# Designing a nanobody against a urea ABC transporter

The target is a urea ABC transporter from Klebsiella pneumoniae.

Target sequence: MQTIDIGILLSTEGTYSHLANSTLLGARHALEEINADPAYPFQLRARHINPAGELAAYSEAVSTFIAHGIRHIFGTITSASRKEIIPDLEQHNLLLWYGCPYEGFESCEQVVYLGGCPNQTLLPLLRLALDMFGIAPG

Starting nanobody, numbered sequentially along the chain: QVQLQESGGGLVQAGGSLRLSCAVSGITISSYDMYWYRQAPGKQRELVAIIFSSGSIFYADSAKGRFTISRDNTKNTVYLQMDNLKPEDTAVYYCNADRNLDDYWGQGTQVTVSS

Predicted structure:
């Protein structure tokens, strides 16, 4: 049974704390459902870092995820936080699963743009990501 | 039954040090991600530090260079060494154990830093 580590990068402080907390609750439920389903040949282990709305802390959080061997990150919320980490995503071949609306001027192969709020899309996104990568090369 | 019990808080002068402990029973901390949070009156609970099950560590900006998180898996205990304390560090400090966003919380320990 393979364990797949995923990162969750959401600021649970500041303006979007309610959205972040709602998203984490949804993620917990999705993780429970997926890990209980014998159709998946793997288990998920999620690790959350709260960067507290500090842009430099987002980059440091990504570095921590990289050191942990995480290749899939779910988050962020603001455009500033998303743009802050794009260089790290590209340099280290990580995927960011981004569920919030974006301005439409960005194109990055390492970002999956979903166009919805994370609390409305995170459960289907986790299922889609795992279906797409559930037969992981590892 | 899972229990997290913080201790080591108290009143300390600015510039001083405290060591918080979180004694855990009912789970094995080596398989959990262990967090310290704090909450000052009228403020949101904020992250202080994480030690992941792997041993990797993350510090919030407010803690960098002053606080050190550690664990002793044989004692099933997590620590927060707090040095060069400032009045803005005054808060209730909480220990949290998390695995897949299913978490357990301690009751908290009060830290008061006087000027």
């Amino acid at each position: 049974m393979q364990t797949i580590d995923i990162g969750i990068l959401l600021s649970t402080e500041g303006t979007y704390s309610h959205l972040a907390n709602s998203t984490l609750l949804g993620a917990r439920h999705a993780l429970e459902e997926i890990n209980a389903d014998p159709a998946y040949p793997f288990q998920l282990r999620a690790r959350h870092i709260n960067p507290a709305g500090e842009l430099a802390a987002y980059s440091e959080a990504v570095s921590t995820f990289i050191a942990h061997g995480i290749r899939h990150i779910f988050g962020t919320i603001t455009s500033a936080s998303r743009k802050e980490i794009i260089p790290d995503l590209e340099q280290h071949n990580l995927l960011l699963w981004y569920g919030c609306p974006y301005e439409g001027f960005e194109s990055c192969e390492q970002v999956v743009y979903l166009g919805g709020c994370p609390n409305q899309t995170l459960l289907p996104l986790l299922r889609l990501a795992l279906d797409m990568f559930g037969i992981a090369p590892g | 039954q899972v229990q997290l019990q913080e201790s080591g808080g108290g009143l300390v002068q600015a510039g001083g040090s405290l060591r918080l402990s979180c004694a855990v029973s009912g789970i094995t901390i080596s398989s959990y991600d262990m967090y310290w949070y704090r909450q000052a009156p009228g403020k949101q609970r904020e992250l202080v530090a994480i030690i992941f099950s792997s041993g990797s560590i993350f510090y919030a900006d407010s803690a960098k260079g002053r606080f050190t998180i550690s664990r002793d898996n044989t004692k099933n205990t997590v620590y927060l060494q707090m040095d060069n304390l400032k009045p803005e560090d005054t808060a209730v400090y909480y220990c949290n154990a998390d695995r897949n966003l299913d978490d357990y919380w301690g009751q908290g320990t009060q830290v008061t830093v006087s000027s």

All structures and effects on binding here come from computational prediction, not measurement.

## 1. Y35F/S53N/F58G

Q: The binder's Y35 (CDR1) hydrogen-bonds to the backbone of target H48. In CDR2, S53 hydrogen-bonds to target R47, and F58 rests against target I49, E60 and A61. What does Y35F/S53N/F58G do?

A: Computed binding drops sharply, so the starting design remains the parent sequence. No reliable pose emerges, and the three mutations' effects cannot be separated.

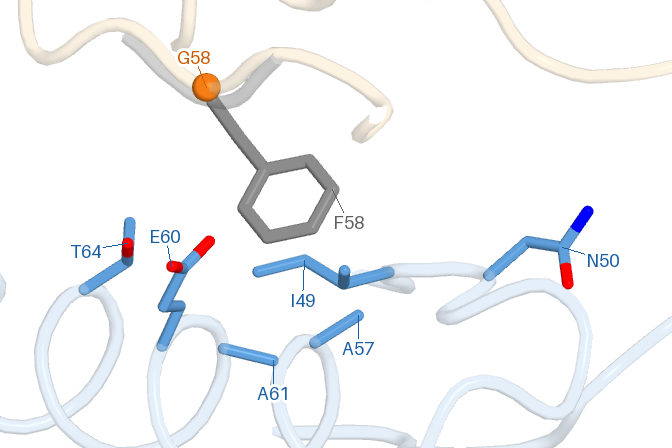
F58G overlaid on the parent's pose, with the old side chain gray, the new one orange, and target residues including I49, E60 and A61 blue. Throughout, dashed lines are the polar contacts of just the one model drawn; only those that persist from model to model count as bonds in the text.

## 2. F52E

Q: F52 in CDR2 nestles among target R47, I49, T64 and H68. How does F52E fare?

A: It is predicted to destabilize the complex greatly, with no dependable pose. Glutamate could in principle pair with arginine, but probably cannot replace the ring's broad nonpolar surface.

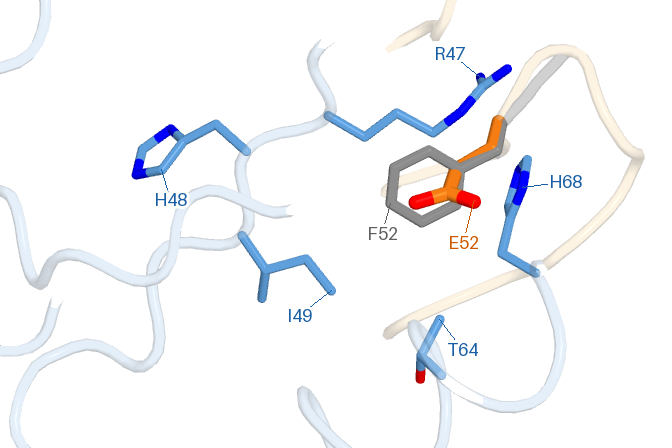
F52E overlaid on the parent's pose, among target R47, I49, T64 and H68.

## 3. F52V/S53A/F58Y

Q: The binder's F52 and F58 both contact target I49, while its S53 bonds to target R47. What follows from F52V/S53A/F58Y?

A: Computed binding falls steeply, and the binder's placement is uncertain. Shrinking position 52 or losing the serine hydroxyl could be responsible, though neither is isolated.

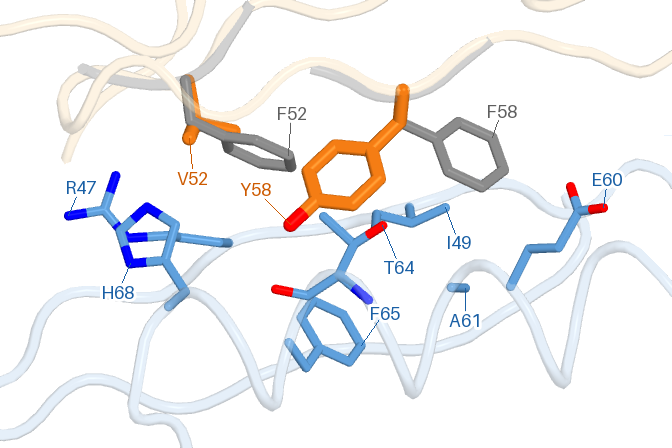
F58Y and F52V overlaid on the parent's pose, near target R47, I49 and T64.

## 4. L101N/D102N

Q: In CDR3, L101 lies against target I8, L24, A27, R28 and L31. Its neighbor D102 forms a salt bridge with target R28 but sits near the like-charged E32. What about L101N/D102N?

A: Strong destabilization is predicted, without a trustworthy pose. Putting a polar amide into leucine's largely hydrophobic site is a plausible cause, although both mutations may contribute.

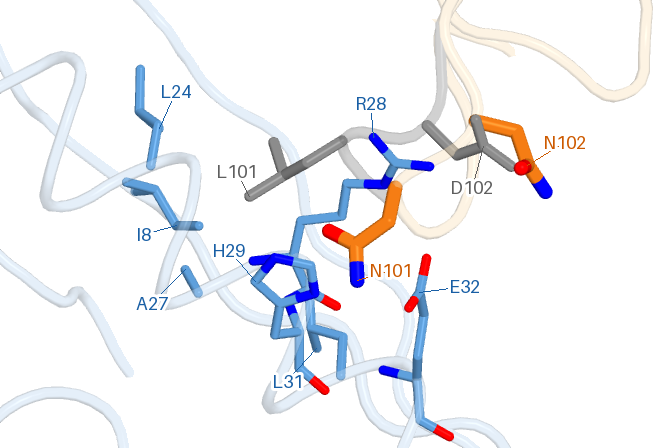
L101N/D102N overlaid on the parent's pose, beside target L24, R28 and L31.

## 5. F52L/S54G/L101I

Q: The binder's F52 and S54 both meet target H68, the serine through a hydrogen bond, and its L101 contacts the helix carrying target L24. Is F52L/S54G/L101I a gain or a loss?

A: Computed binding goes far down, and no clear pose remains. Positions 52 and 101 stay hydrophobic, so their shape may matter, but glycine also removes a hydrogen-bonding side chain.

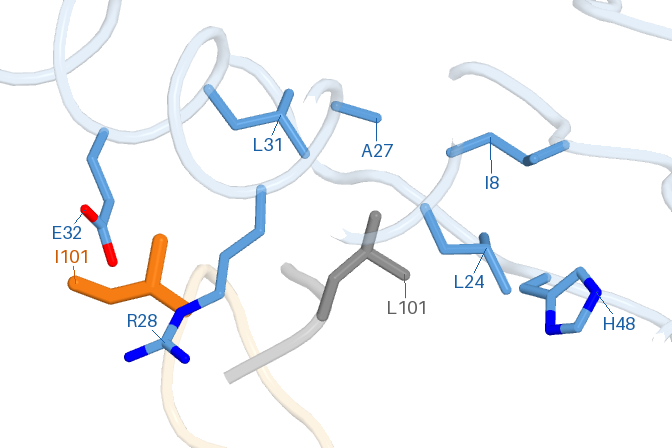
L101I overlaid on the parent's pose, among target I8, L24, A27 and L31.

## 6. S54T

Q: S54 in CDR2 touches target H68 and hydrogen-bonds to it. What does S54T do?

A: Computed binding goes up, and this variant becomes the parent sequence. Threonine keeps both interactions. Its extra methyl group may help orient the hydroxyl, though the contacts alone do not explain the gain.

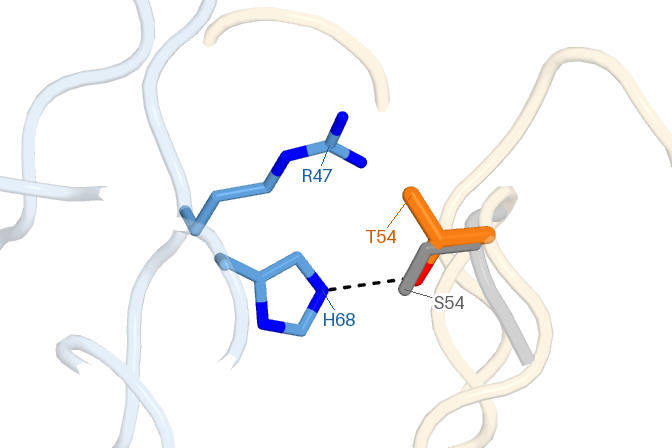
S54T beside target R47 and H68.

## 7. S56Q/F58M

Q: In CDR2, S56 only grazes target H68, while F58 covers target I49, E60 and A61. How does S56Q/F58M compare with the parent sequence?

A: The pair is predicted to destabilize the complex severely. Both new side chains are long and flexible, but without a reliable pose the cause stays open.

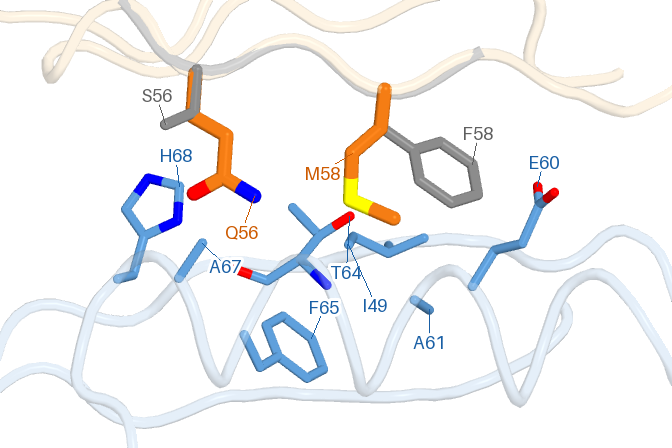
S56Q/F58M overlaid on the parent's pose, near target I49, E60 and H68.

## 8. Y35S/R99W

Q: The binder's Y35 bonds to the backbone of target H48, and R99 in CDR3 leans on target R45. What happens with Y35S/R99W?

A: The mutations are predicted to stabilize the complex, and both join the parent sequence. Binder S35 makes no lasting contact, so the tyrosine's hydrogen bond appears dispensable. W99 still lies against target R45, where an aromatic ring may suit better than a second positive charge, but neither mutation is tested alone.

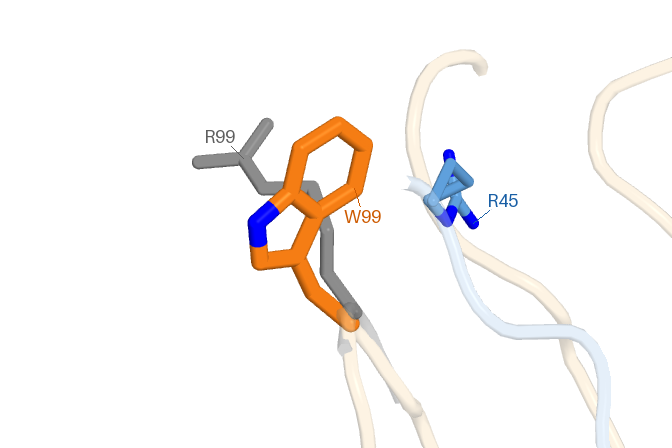
R99W beside target R45.

## 9. F58N/N100Y

Q: N100 in CDR3 touches target L31 and R45 and hydrogen-bonds to the backbone of target L44 and A46. Binder F58 contacts target I49, E60 and A61. What does F58N/N100Y bring?

A: Computed binding plunges, leaving no credible pose. Tyrosine probably cannot reproduce the amide's backbone bonds, although F58N may contribute too.

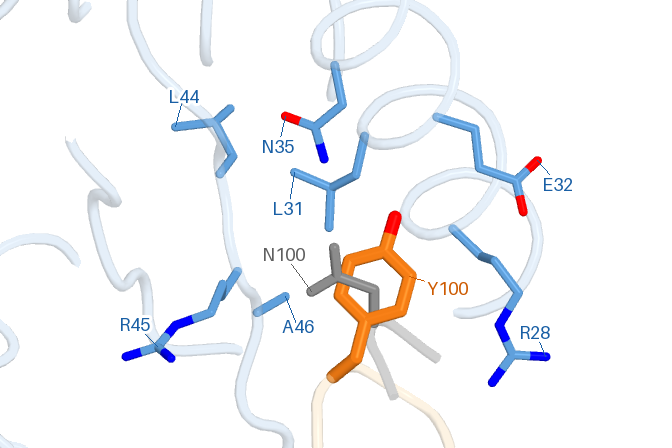
N100Y near target L31, L44, R45 and A46.

## 10. Y32D/F58L

Q: Y32 in CDR1 just brushes target R45, and binder F58 sits on target I49, E60 and A61. What is the effect of Y32D/F58L?

A: The predicted complex is much less stable, and the binder shifts. Its L58 now meets target A56 and A57, and its D32 grazes target R47. Despite some new contacts, binder D33 loses its salt bridge to target R45, and binder S31 switches its backbone bond from target R45 to R47. The rearrangement may account for the loss.

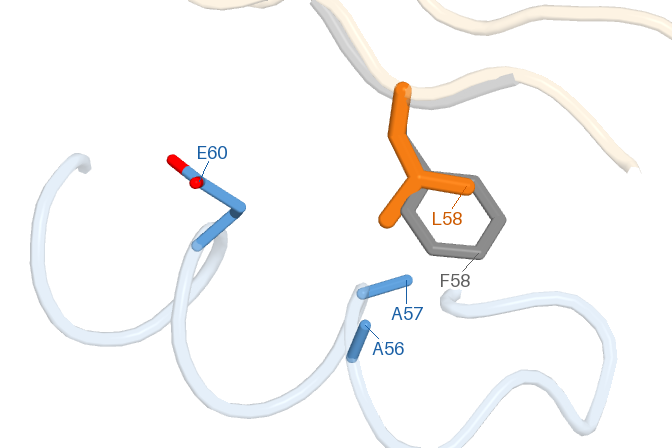
F58L near target A56, A57 and E60, with the old binder overlaid on the new pose.

## 11. I50T/F52Y/T54S

Q: In CDR2, I50 touches target I49, F52 fits among target R47, I49, T64 and H68, and T54 bonds to that histidine. How does I50T/F52Y/T54S fare?

A: Computed binding declines heavily, with no dependable pose. T54S undoes an earlier gain, and the tyrosine's hydroxyl may fit poorly, but each mutation's share is unknown.

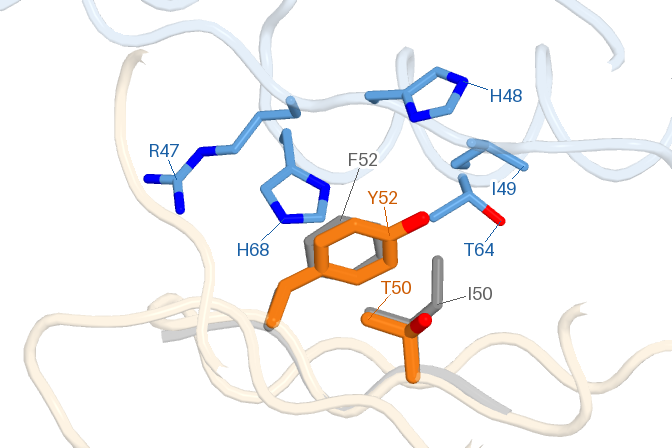
I50T and F52Y overlaid on the parent's pose, near target R47, I49 and H68.

## 12. S56T/F58G/D102A

Q: Binder S56 skims target H68, binder F58 rests on target I49, E60 and A61, and binder D102 pairs with target R28 near E32. What does S56T/F58G/D102A do?

A: Computed binding rises, and all three mutations enter the parent sequence. T56 presses against target A67 and H68 and hydrogen-bonds to the latter, while G58 and A102 hardly reach the target. Binder F52 gains contact with target F65, and binder Q44 loses two hydrogen bonds.

A closer fit around target H68 and less repulsion near target E32 and E13 may outweigh the losses. No single mutation can be credited, but neither the ring at 58 nor the salt bridge at 102 appears essential here.

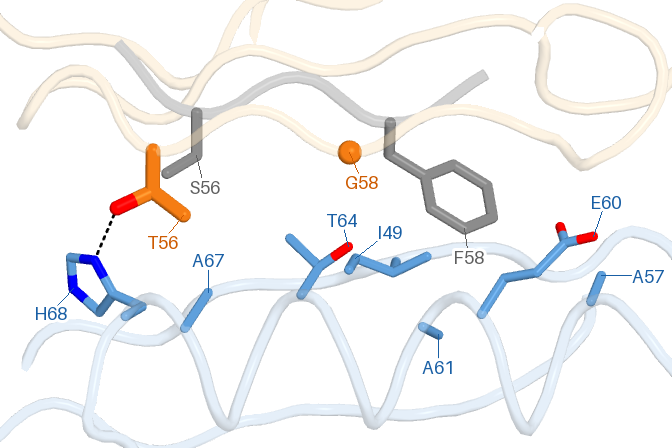
S56T and F58G near target I49, T64, A67 and H68.

## 13. N100S

Q: The binder's N100 hydrogen-bonds to the backbone of target L44 and A46. What happens with N100S?

A: This mutation alone is predicted to destabilize the complex strongly, and the pose becomes uncertain. Serine is polar but probably too short to bridge both sites, whereas an amide can donate and accept bonds through separate atoms.

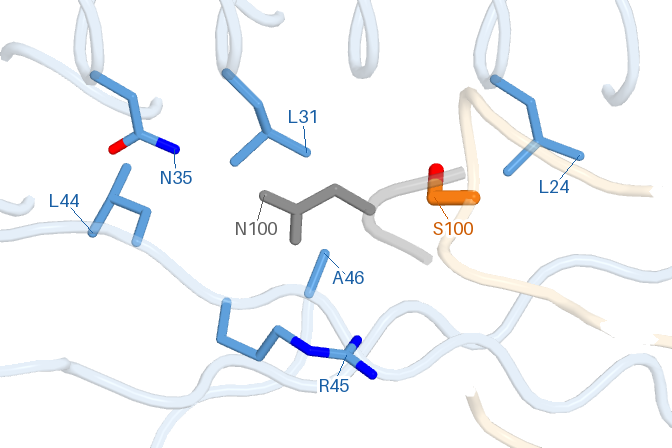
N100S overlaid on the parent's pose, near target L31, L44 and A46.

## 14. S53Y/N100Y

Q: Binder S53 bonds to target R47, and binder N100 to the backbone of the same strand. What comes of S53Y/N100Y?

A: There is a large fall in computed binding, with no reliable placement. Either bulky ring could disrupt a close polar contact.

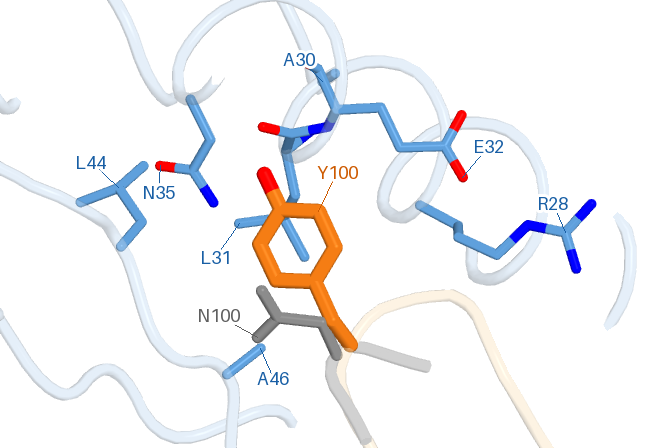
N100Y overlaid on the parent's pose, near target L31, N35, L44 and A46.

## 15. I50N

Q: I50 in CDR2 now makes only glancing contact with target H48 and I49. How does I50N compare?

A: It is predicted to stabilize the complex and joins the parent sequence. The asparagine merely brushes target I49 and T64, so the contacts offer no clear explanation.

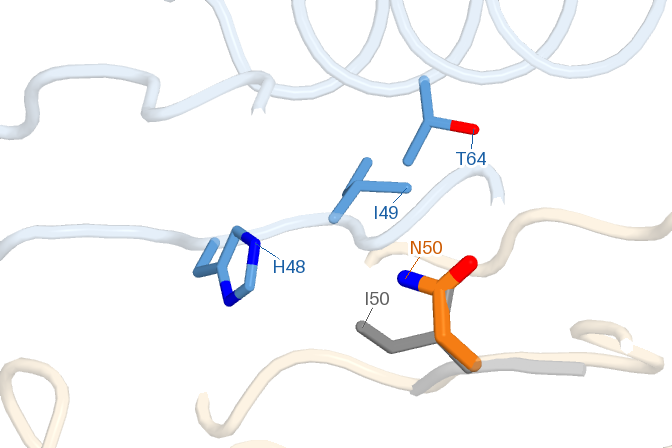
I50N near target H48, I49 and T64.

## 16. S53D

Q: S53 in CDR2 hydrogen-bonds to the target's positively charged R47. What does S53D do?

A: Computed binding goes down sharply, even though the aspartate forms a salt bridge with that arginine. The contacts do not explain this. Binder D33 already pairs with target R47, so a second carboxylate may add repulsion or cost too much to strip of water.

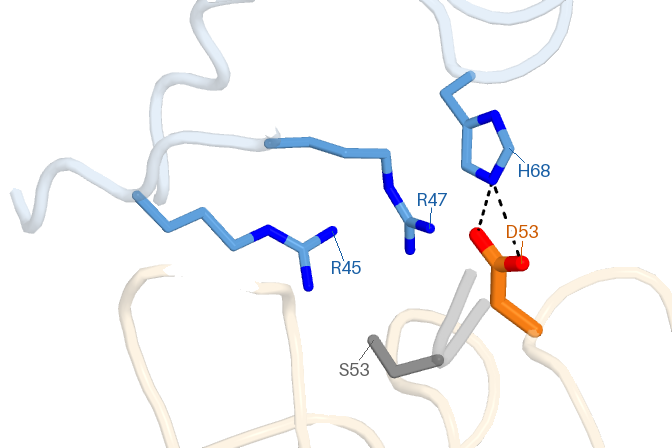
S53D near target R45, R47 and H68.

## 17. N100Y

Q: Binder N100 lies against target L31 and R45 while bonding to the backbone of target L44 and A46. What does N100Y do alone?

A: Severe destabilization is predicted, with no credible pose, and the parent sequence stands. Since both serine and tyrosine fare badly, the site probably depends on asparagine's size and hydrogen-bonding pattern.

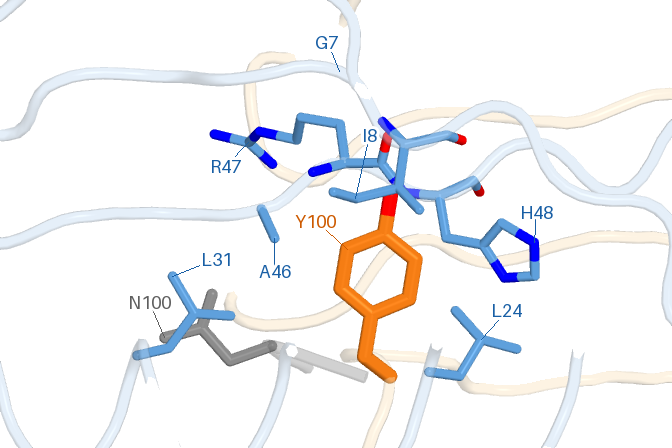
N100Y overlaid on the parent's pose, near target L24, L31 and A46.

## What the predictions favor

The best design carries Y35S/I50N/S54T/S56T/F58G/R99W/D102A. Its computed binding is far above the starting design's, and its interface is predicted with confidence.

Final sequence: QVQLQESGGGLVQAGGSLRLSCAVSGITISSYDMSWYRQAPGKQRELVANIFSTGTIGYADSAKGRFTISRDNTKNTVYLQMDNLKPEDTAVYYCNADWNLADYWGQGTQVTVSS

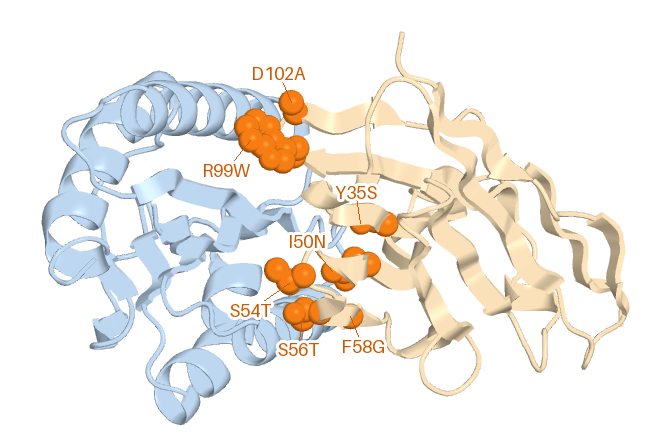
The final complex, with the target pale blue, the binder pale orange, and side chains that differ from the start as orange spheres.

The predictions favor a binder that grips the target's L44–I49 strand and the neighboring helices. In CDR3, that means asparagine at 100 to bond with the strand's backbone and leucine at 101 for the hydrophobic patch around target L24 and L31. Tryptophan at 99 appears to suit target R45, though it arrives with another mutation. In CDR1, D33 pairs with target R45 and R47 but is never varied.

In CDR2, the predictions favor phenylalanine at 52, serine at 53 facing target R47, and threonine at 54, and probably 56, facing target H68. Binder positions 35, 58 and 102 can be small in the combinations seen, and 50 prefers asparagine to isoleucine.

They argue against negative charge at binder positions 52 and 53, against replacing N100 and, less directly, against altering L101.